# Fitting a nanobody to a methionine-rich site on a tail assembly chaperone

How does a binder engage a surface that is greasy in one place and charged in the next? The site on this tail assembly chaperone combines helices rich in methionine with polar, acidic loops. Methionine is flexible and accommodates many shapes, while buried polar groups need partners to replace the water they lose.

Target sequence: MAAKNDDLRVGYDIVFADGATRKIKPLTIRQLRSFMKVMDKMQDLDTEDTTQSMSDEDIDNMVEAAAIALSKVDKELSEDSDALEDALDLRCFGALMAASMGNDPNLDQ

Starting nanobody: QVQLVESGGGLVQPGRSLRLSCAASGYRLVLVDMAWYRQAPGKQRELVASIDRYGSPDYADSVKGRFTISRDNGKNTVYLQMNSLKPEDTAVYYCNVRRKDYWGQGTQVTVSS

This is the structural model for those sequences.
Amino acid sequence: MAAKNDDLRVGYDIVFADGATRKIKPLTIRQLRSFMKVMDKMQDLDTEDTTQSMSDEDIDNMVEAAAIALSKVDKELSEDSDALEDALDLRCFGALMAASMGNDPNLDQ
Amino acid sequence: QVQLVESGGGLVQPGRSLRLSCAASGYRLVLVDMAWYRQAPGKQRELVASIDRYGSPDYADSVKGRFTISRDNGKNTVYLQMNSLKPEDTAVYYCNVRRKDYWGQGTQVTVSS
Repeated sequence: MAAKNDDLRVGYDIVFADGATRKIKPLTIRQLRSFMKVMDKMQDLDTEDTTQSMSDEDIDNMVEAAAIALSKVDKELSEDSDALEDALDLRCFGALMAASMGNDPNLDQ
Repeated sequence: QVQLVESGGGLVQPGRSLRLSCAASGYRLVLVDMAWYRQAPGKQRELVASIDRYGSPDYADSVKGRFTISRDNGKNTVYLQMNSLKPEDTAVYYCNVRRKDYWGQGTQVTVSS
């Protein structure tokens, strides 16, 4: 039992759009500082614009946030923005946001 | 054009469950906080539950432990699972994108024997 419980650490498996599964744990404080700064850039889009779809800037910011979250999990992917863009979709990005904050992404999310 | 469409309401007996859905079109919900409100006849609209972009929920005391809010960003949809329903839960339920004054048409939930 103890040897089989070496996975007791918090983390959630997420299937990315490239088909690979990666375990995403809550971000370190260093990652969180950078991650939240990027995510806060996207919060300004919620103000008075009732018709906006996501812009290219929103997509670029999502890719940057994902790179921060993946920097300790898949460093090579995190440093290749084109490959990362192909590995992301809105489902897995939503899951990545939840797991990065310690929330279970596999509940109806 | 942004639309929020609530569904899943109905007439149910006390103690039963319903699951409400709020599907968005014309707008991607992945980056926003979402909420469910309800309004009973003759009463003011009240916050029932909210969920932030990171999946962290919050609940009114009257529903805590019975209701669960969740989100599915791939389907651009937010849910409200309502268990152990009581007559006082009878209301029209609305979803809302937080910090925006945008509402759907609502879905009626009636809990009656």

Every structure and every effect on binding described here is computed, not measured. Numbering runs sequentially along each chain rather than following an antibody scheme.

At the start, the nanobody's CDR1 places R28 against target L90 and L31 against target M42 and M54. In CDR2, Y54 lies among target M36, M39, M97 and M101, while framework R19 forms a salt bridge with target D108. Each round makes swaps in the best nanobody so far, called the reference.

## Round 1: R53K and K100M

With R53K and K100M, predicted affinity decreases. In the reference, CDR2's R53 rests on target M39 and hydrogen-bonds to its backbone, while CDR3's K100 bonds to the backbone of target D46, T47 and D49. Methionine cannot donate such bonds, a possible cost, but the variant has no reliable pose to check. The reference stands.

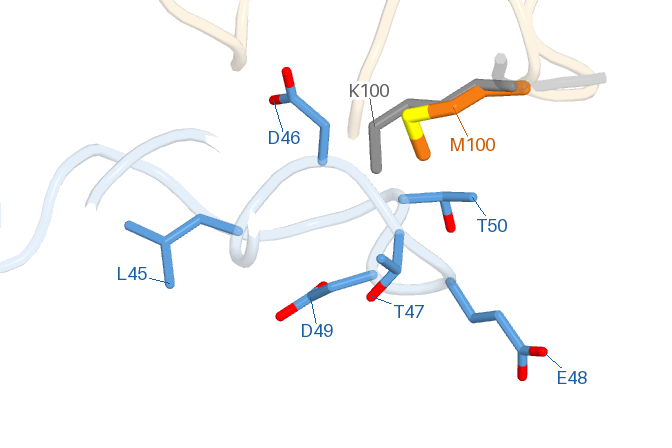
K100M, overlaid on the reference pose near target D46, T47 and D49, with the old side chain gray, the new one orange and target residues blue. Each close-up shows one of several predicted models, with close polar atoms joined by dashes; the text counts only contacts that most of the models share.

## Round 2: R53M and K100E

R53M with K100E also lowers predicted affinity and is discarded. Both backbone-binding side chains are gone, and glutamate would bring negative charge to an already acidic target loop. Repulsion is plausible, though the pose is uncertain and neither swap is isolated.

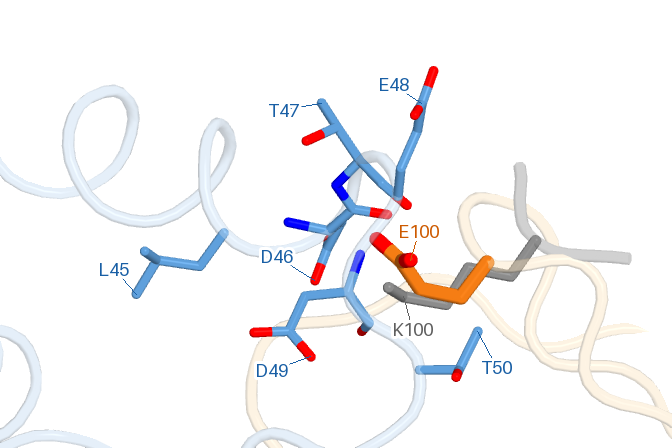
K100E, overlaid on the reference pose beside target D46, E48 and D49.

## Round 3: G55Y

G55Y increases predicted affinity and becomes the reference. This CDR2 glycine only grazes target N103, whereas tyrosine lies against target G94, A98 and P105. Such small or compact residues likely leave room for a flat ring to bury surface. The gain comes even though L31 loses target M54 and K100 loses its bond to target T47.

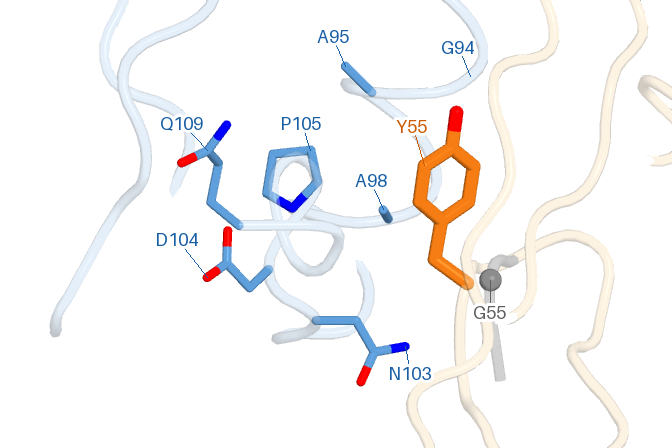
G55Y among target G94, A98, N103 and P105.

## Round 4: L31F and S56K

L31F and S56K together leave predicted affinity essentially unchanged, so neither is kept. In CDR1, phenylalanine extends leucine's contact with target M42 to L45, M54 and M62. In CDR2, lysine settles against target N103, which serine only brushes, and R28 also picks up target Q52. More contact does not automatically make a better design.

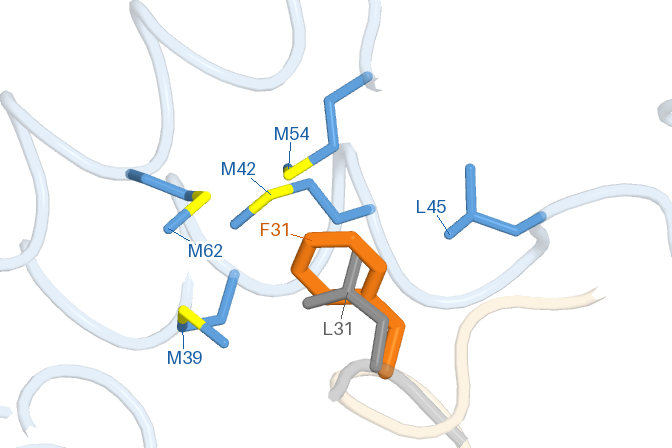
L31F near target M42, L45, M54 and M62.

## Round 5: R53K

Predicted affinity decreases with R53K alone, and the swap is dropped. Lysine preserves the charge but yields no dependable pose. In this reference, then, positive charge seems insufficient to reproduce arginine's fit against target M39 and its backbone.

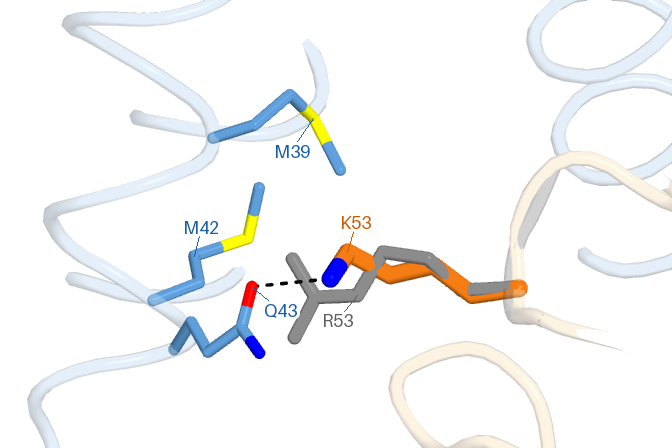
R53K beside target M39, M42 and Q43.

## Round 6: R53Q

R53Q brings a large decrease in predicted affinity. Glutamine can donate hydrogen bonds, but it is shorter than arginine and may fit poorly against target M39. With the pose unresolved, this remains an inference. Arginine stays in the reference.

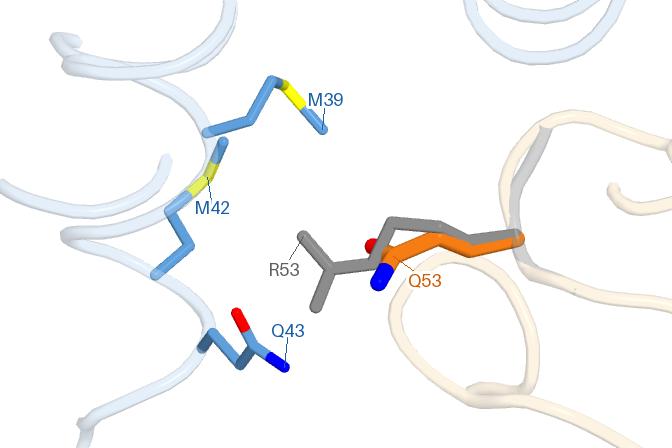
R53Q, overlaid on the reference pose near target M39, M42 and Q43.

## Round 7: V30F and Y55L

Under V30F and Y55L, predicted affinity falls sharply, and both are rejected. CDR1's V30 sits at the edge of target F93 and M97, where a ring might crowd its neighbours. Leucine may also cover target G94, A98 and P105 less well than tyrosine. No trustworthy pose emerges to separate these possibilities.

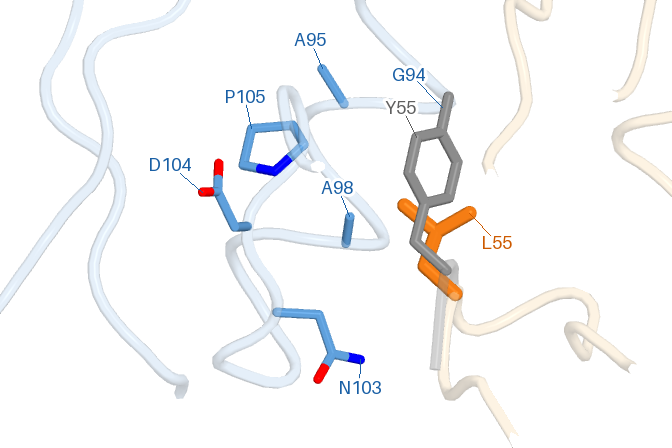
Y55L, overlaid on the reference pose near target G94, A98 and P105.

## Round 8: Y27F and S56K

Predicted affinity increases with Y27F and S56K, and both carry forward. CDR1 position 27 only skims target Q52, with or without its hydroxyl, while K56 again rests on target N103. Since S56K also appears in the neutral pair of round 4, the contacts do not establish which swap helps.

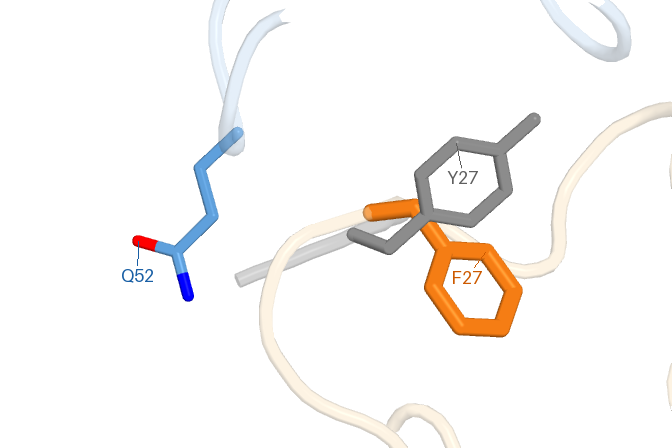
Y27F beside target Q52.

## Round 9: R53F, Y54W, Y55Q and P57A

Combining R53F, Y54W, Y55Q and P57A decreases predicted affinity steeply, so the reference holds. By now R53 only grazes target M97, and P57 has little contact with target L107. The larger stakes probably lie with Y54, which sits among the target methionines and bonds through its backbone to N103, and with Y55. The variant cannot be placed confidently, so the cause stays open.

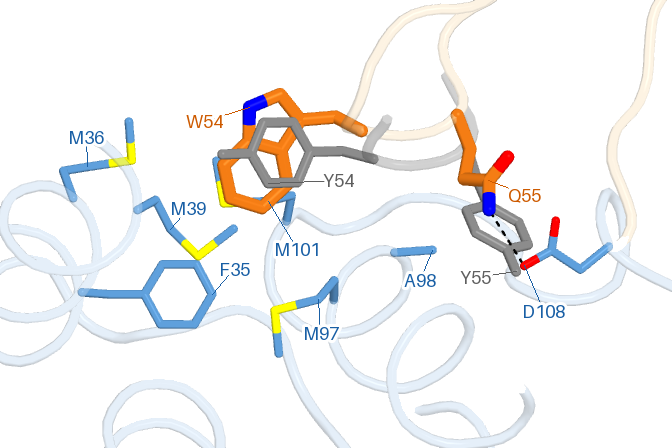
Y54W and Y55Q near target M36, M39, M97, A98 and M101.

## Round 10: V30Y

V30Y on its own causes a large drop in predicted affinity and is set aside. Valine in this reference rests on target F93, but the tyrosine variant finds no convincing pose. The larger ring may not be accommodated with the surrounding loops as they stand.

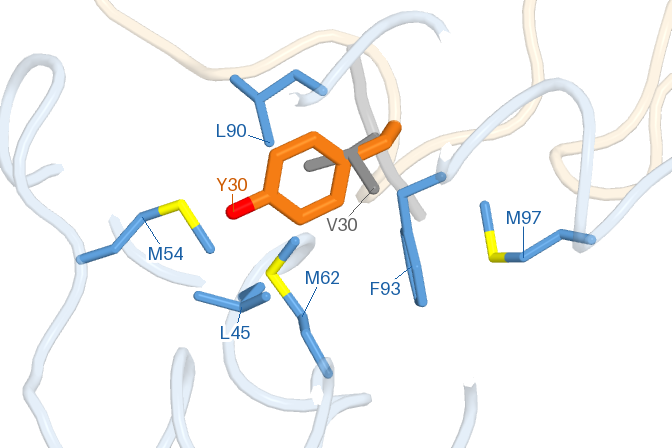
V30Y, overlaid on the reference pose near target M62, L90 and F93.

## Round 11: R28M, L29I, V32I and R53L

The set R28M, L29I, V32I and R53L raises predicted affinity and becomes the reference. Position 28 trades target L90 for M54, and L53 rests on target Q43 where arginine had only a glancing contact with M97. Positions 29 and 32 have no persistent contact before or after.

Elsewhere, Y54 exchanges target M36 for F35, framework S70 hydrogen-bonds to target D108, CDR3's Y102 reaches target T50, and K56 eases off target N103. Removing arginines beside a greasy surface may help, but the credit belongs to the whole set.

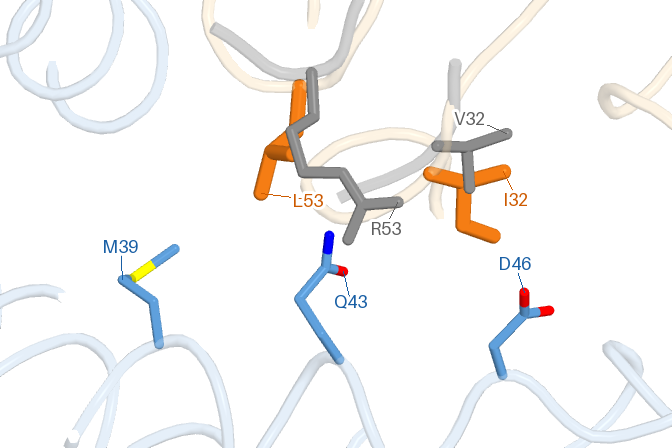
R53L and V32I near target M39, Q43 and D46.

## Round 12: L53T and Y102D

Predicted affinity decreases with L53T and Y102D, and neither is retained. The shorter threonine only skims target Q43 and M97. Aspartate loses the tyrosine's contact with target T50, including a bond to its backbone. Framework R19 and S70 also lose their polar links to target D108, suggesting that the disturbance spreads across the interface.

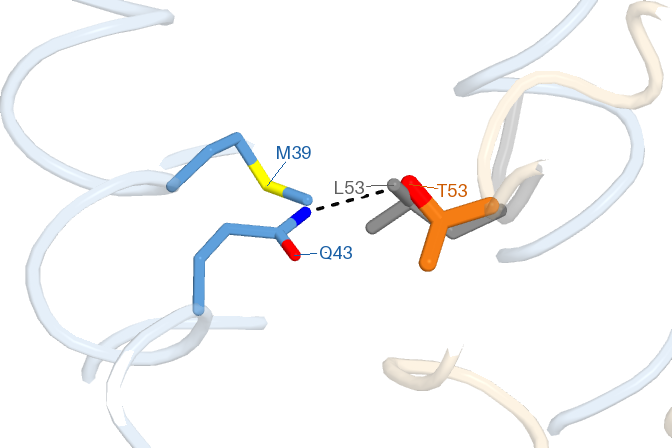
L53T beside target M39 and Q43.

## Round 13: I32A, Y54F, Y55A and K56S

I32A, Y54F, Y55A and K56S lower predicted affinity greatly and are abandoned. F54 preserves tyrosine's contacts, including the backbone bond to target N103, and little changes at positions 32 and 56. A55, however, gives up the ring's hold on target G94, A98 and P105, while V30 loses target L90. The missing ring at 55 is the likeliest cause, though it is not isolated here.

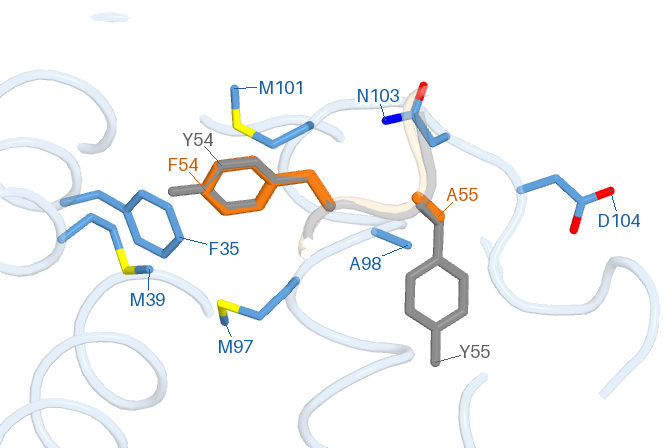
Y54F and Y55A near target M39, M97, A98, M101 and N103.

## Round 14: F27Y, M28R, L53F and Y55G

A large decrease in predicted affinity follows F27Y, M28R, L53F and Y55G, leaving the reference in place. F27 has no lasting contact to lose, but the other swaps replace M28 on target M54, L53 on target Q43, and Y55 on its patch. The pose is uncertain, though undoing round 3's gain probably contributes.

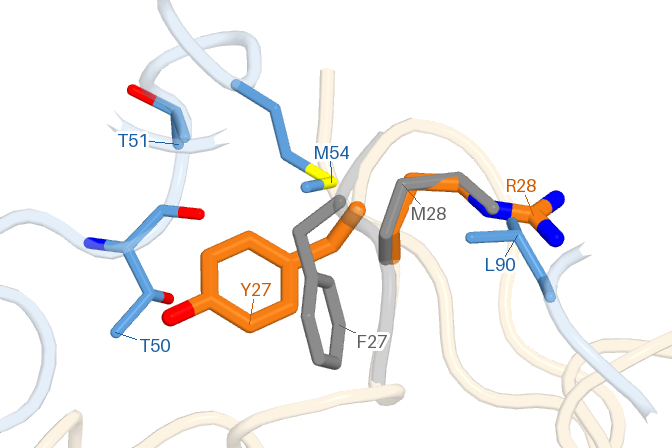
M28R and F27Y, overlaid on the reference pose near target T50, M54 and L90.

## Round 15: V30M and Y54V

With V30M and Y54V, predicted affinity drops heavily, and the pair is discarded. V30 now touches target M54, L90 and F93, while Y54 spans target F35, M39, M97 and M101. Valine is probably too small to replace that ring, but without a credible pose the methionine at 30 cannot be cleared.

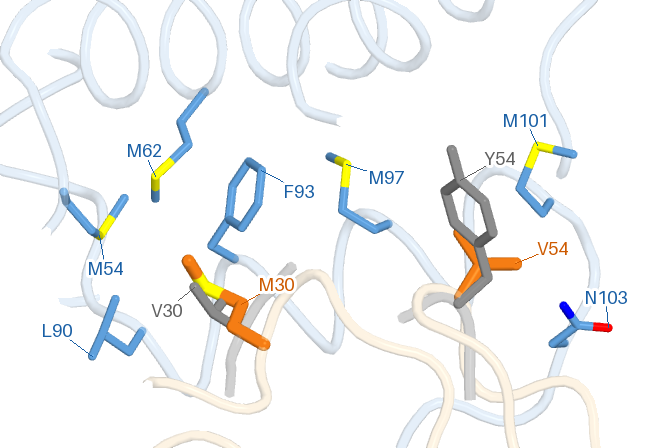
Y54V and V30M near target M54, L90, F93, M97 and M101.

## Round 16: V30Y and P57T

V30Y with P57T increases predicted affinity, giving a new reference. Y30 keeps target L90 and F93 and exchanges M54 for M42 and M62, a hydrophobic setting suited to a ring. In CDR2, T57 just brushes target L107, where proline had no steady contact. M28 adds target Q52 and L90, Y55 adds target L107, and Y54 loses target F35.

Compare round 10, where V30Y sharply lowers predicted affinity. The round 11 swaps, the removal of proline, or both may let the ring fit here.

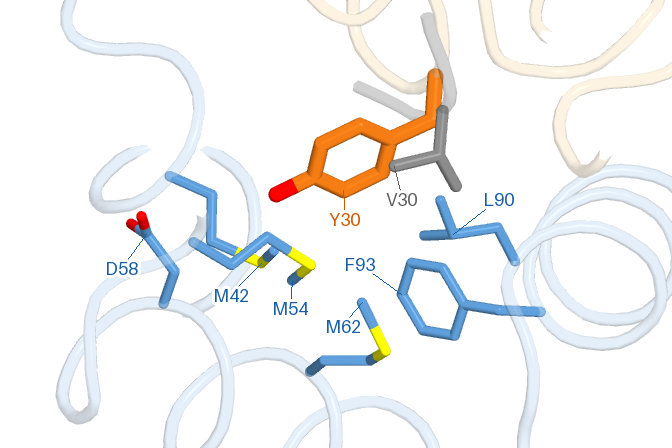
V30Y among target M42, M62, L90 and F93.

## Round 17: Y55E and R99N

Predicted affinity decreases markedly with Y55E and R99N, so the reference is unchanged. CDR3's R99 has no persistent target contact, whereas Y55 covers target G94, A98, P105 and L107. A carboxylate likely suits this nonpolar patch poorly, although the variant has no reliable pose and the swaps are not separated.

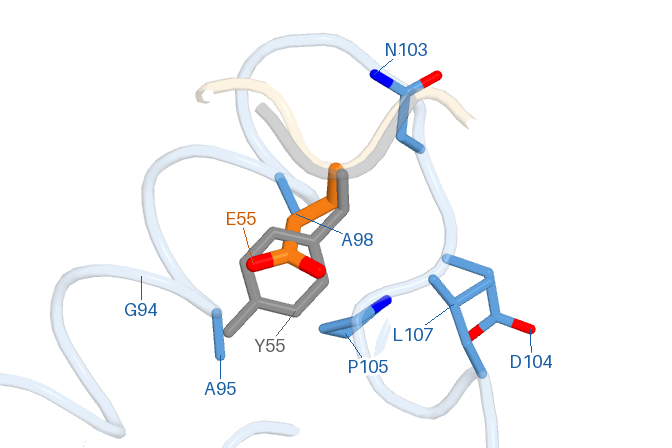
Y55E, overlaid on the reference pose near target G94, A98, P105 and L107.

## The resulting design

The best design is the round 16 reference, with a confidently modelled interface and far higher predicted affinity than the start. It carries Y27F, R28M, L29I, V30Y, V32I, R53L, G55Y, S56K and P57T.

Final nanobody: QVQLVESGGGLVQPGRSLRLSCAASGFMIYLIDMAWYRQAPGKQRELVASIDLYYKTDYADSVKGRFTISRDNGKNTVYLQMNSLKPEDTAVYYCNVRRKDYWGQGTQVTVSS

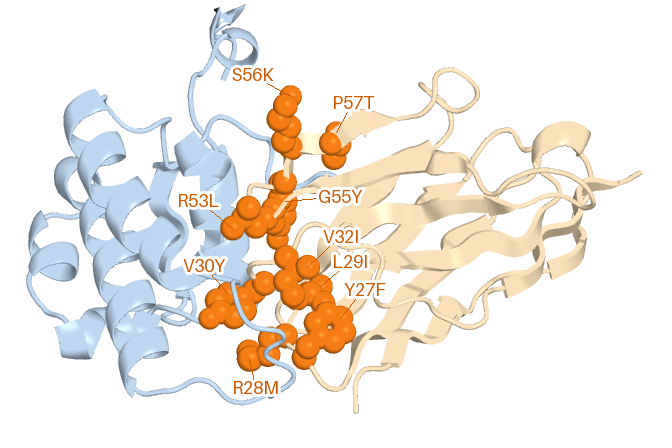
The whole final complex, with the target pale blue, the nanobody pale orange and side chains that differ from the start as orange spheres.

## What this target wants from a binder

The predictions favor adjacent aromatic rings in CDR2. Y54 lies among target M36, M39, M97 and M101 and bonds through its backbone to N103. Y55 covers target G94, A98, P105 and L107, and is the only swap shown to raise predicted affinity by itself.

Around these rings, the predictions favor mostly hydrophobic side chains: M28 against target M54 and L90, Y30 between target M42, M62, L90 and F93, L31 on target M42, and L53 on target Q43. The swaps at 28, 30 and 53 help only as members of sets, so they are best carried with their neighbours. The framework contributes at the rim, where R19 pairs with target D108, and T68 and S70 rest on target L107.

The predictions argue against losing the ring at 54 or 55, since every variant that does so fares far worse, albeit alongside other swaps. They also disfavor lysine or glutamine in place of arginine at 53, and acidic swaps at 55, 100 and 102 appear only in weaker-ranked designs. Bulk at 30 should be judged afresh in each background, because the same tyrosine can accompany either a large loss or a gain in predicted affinity.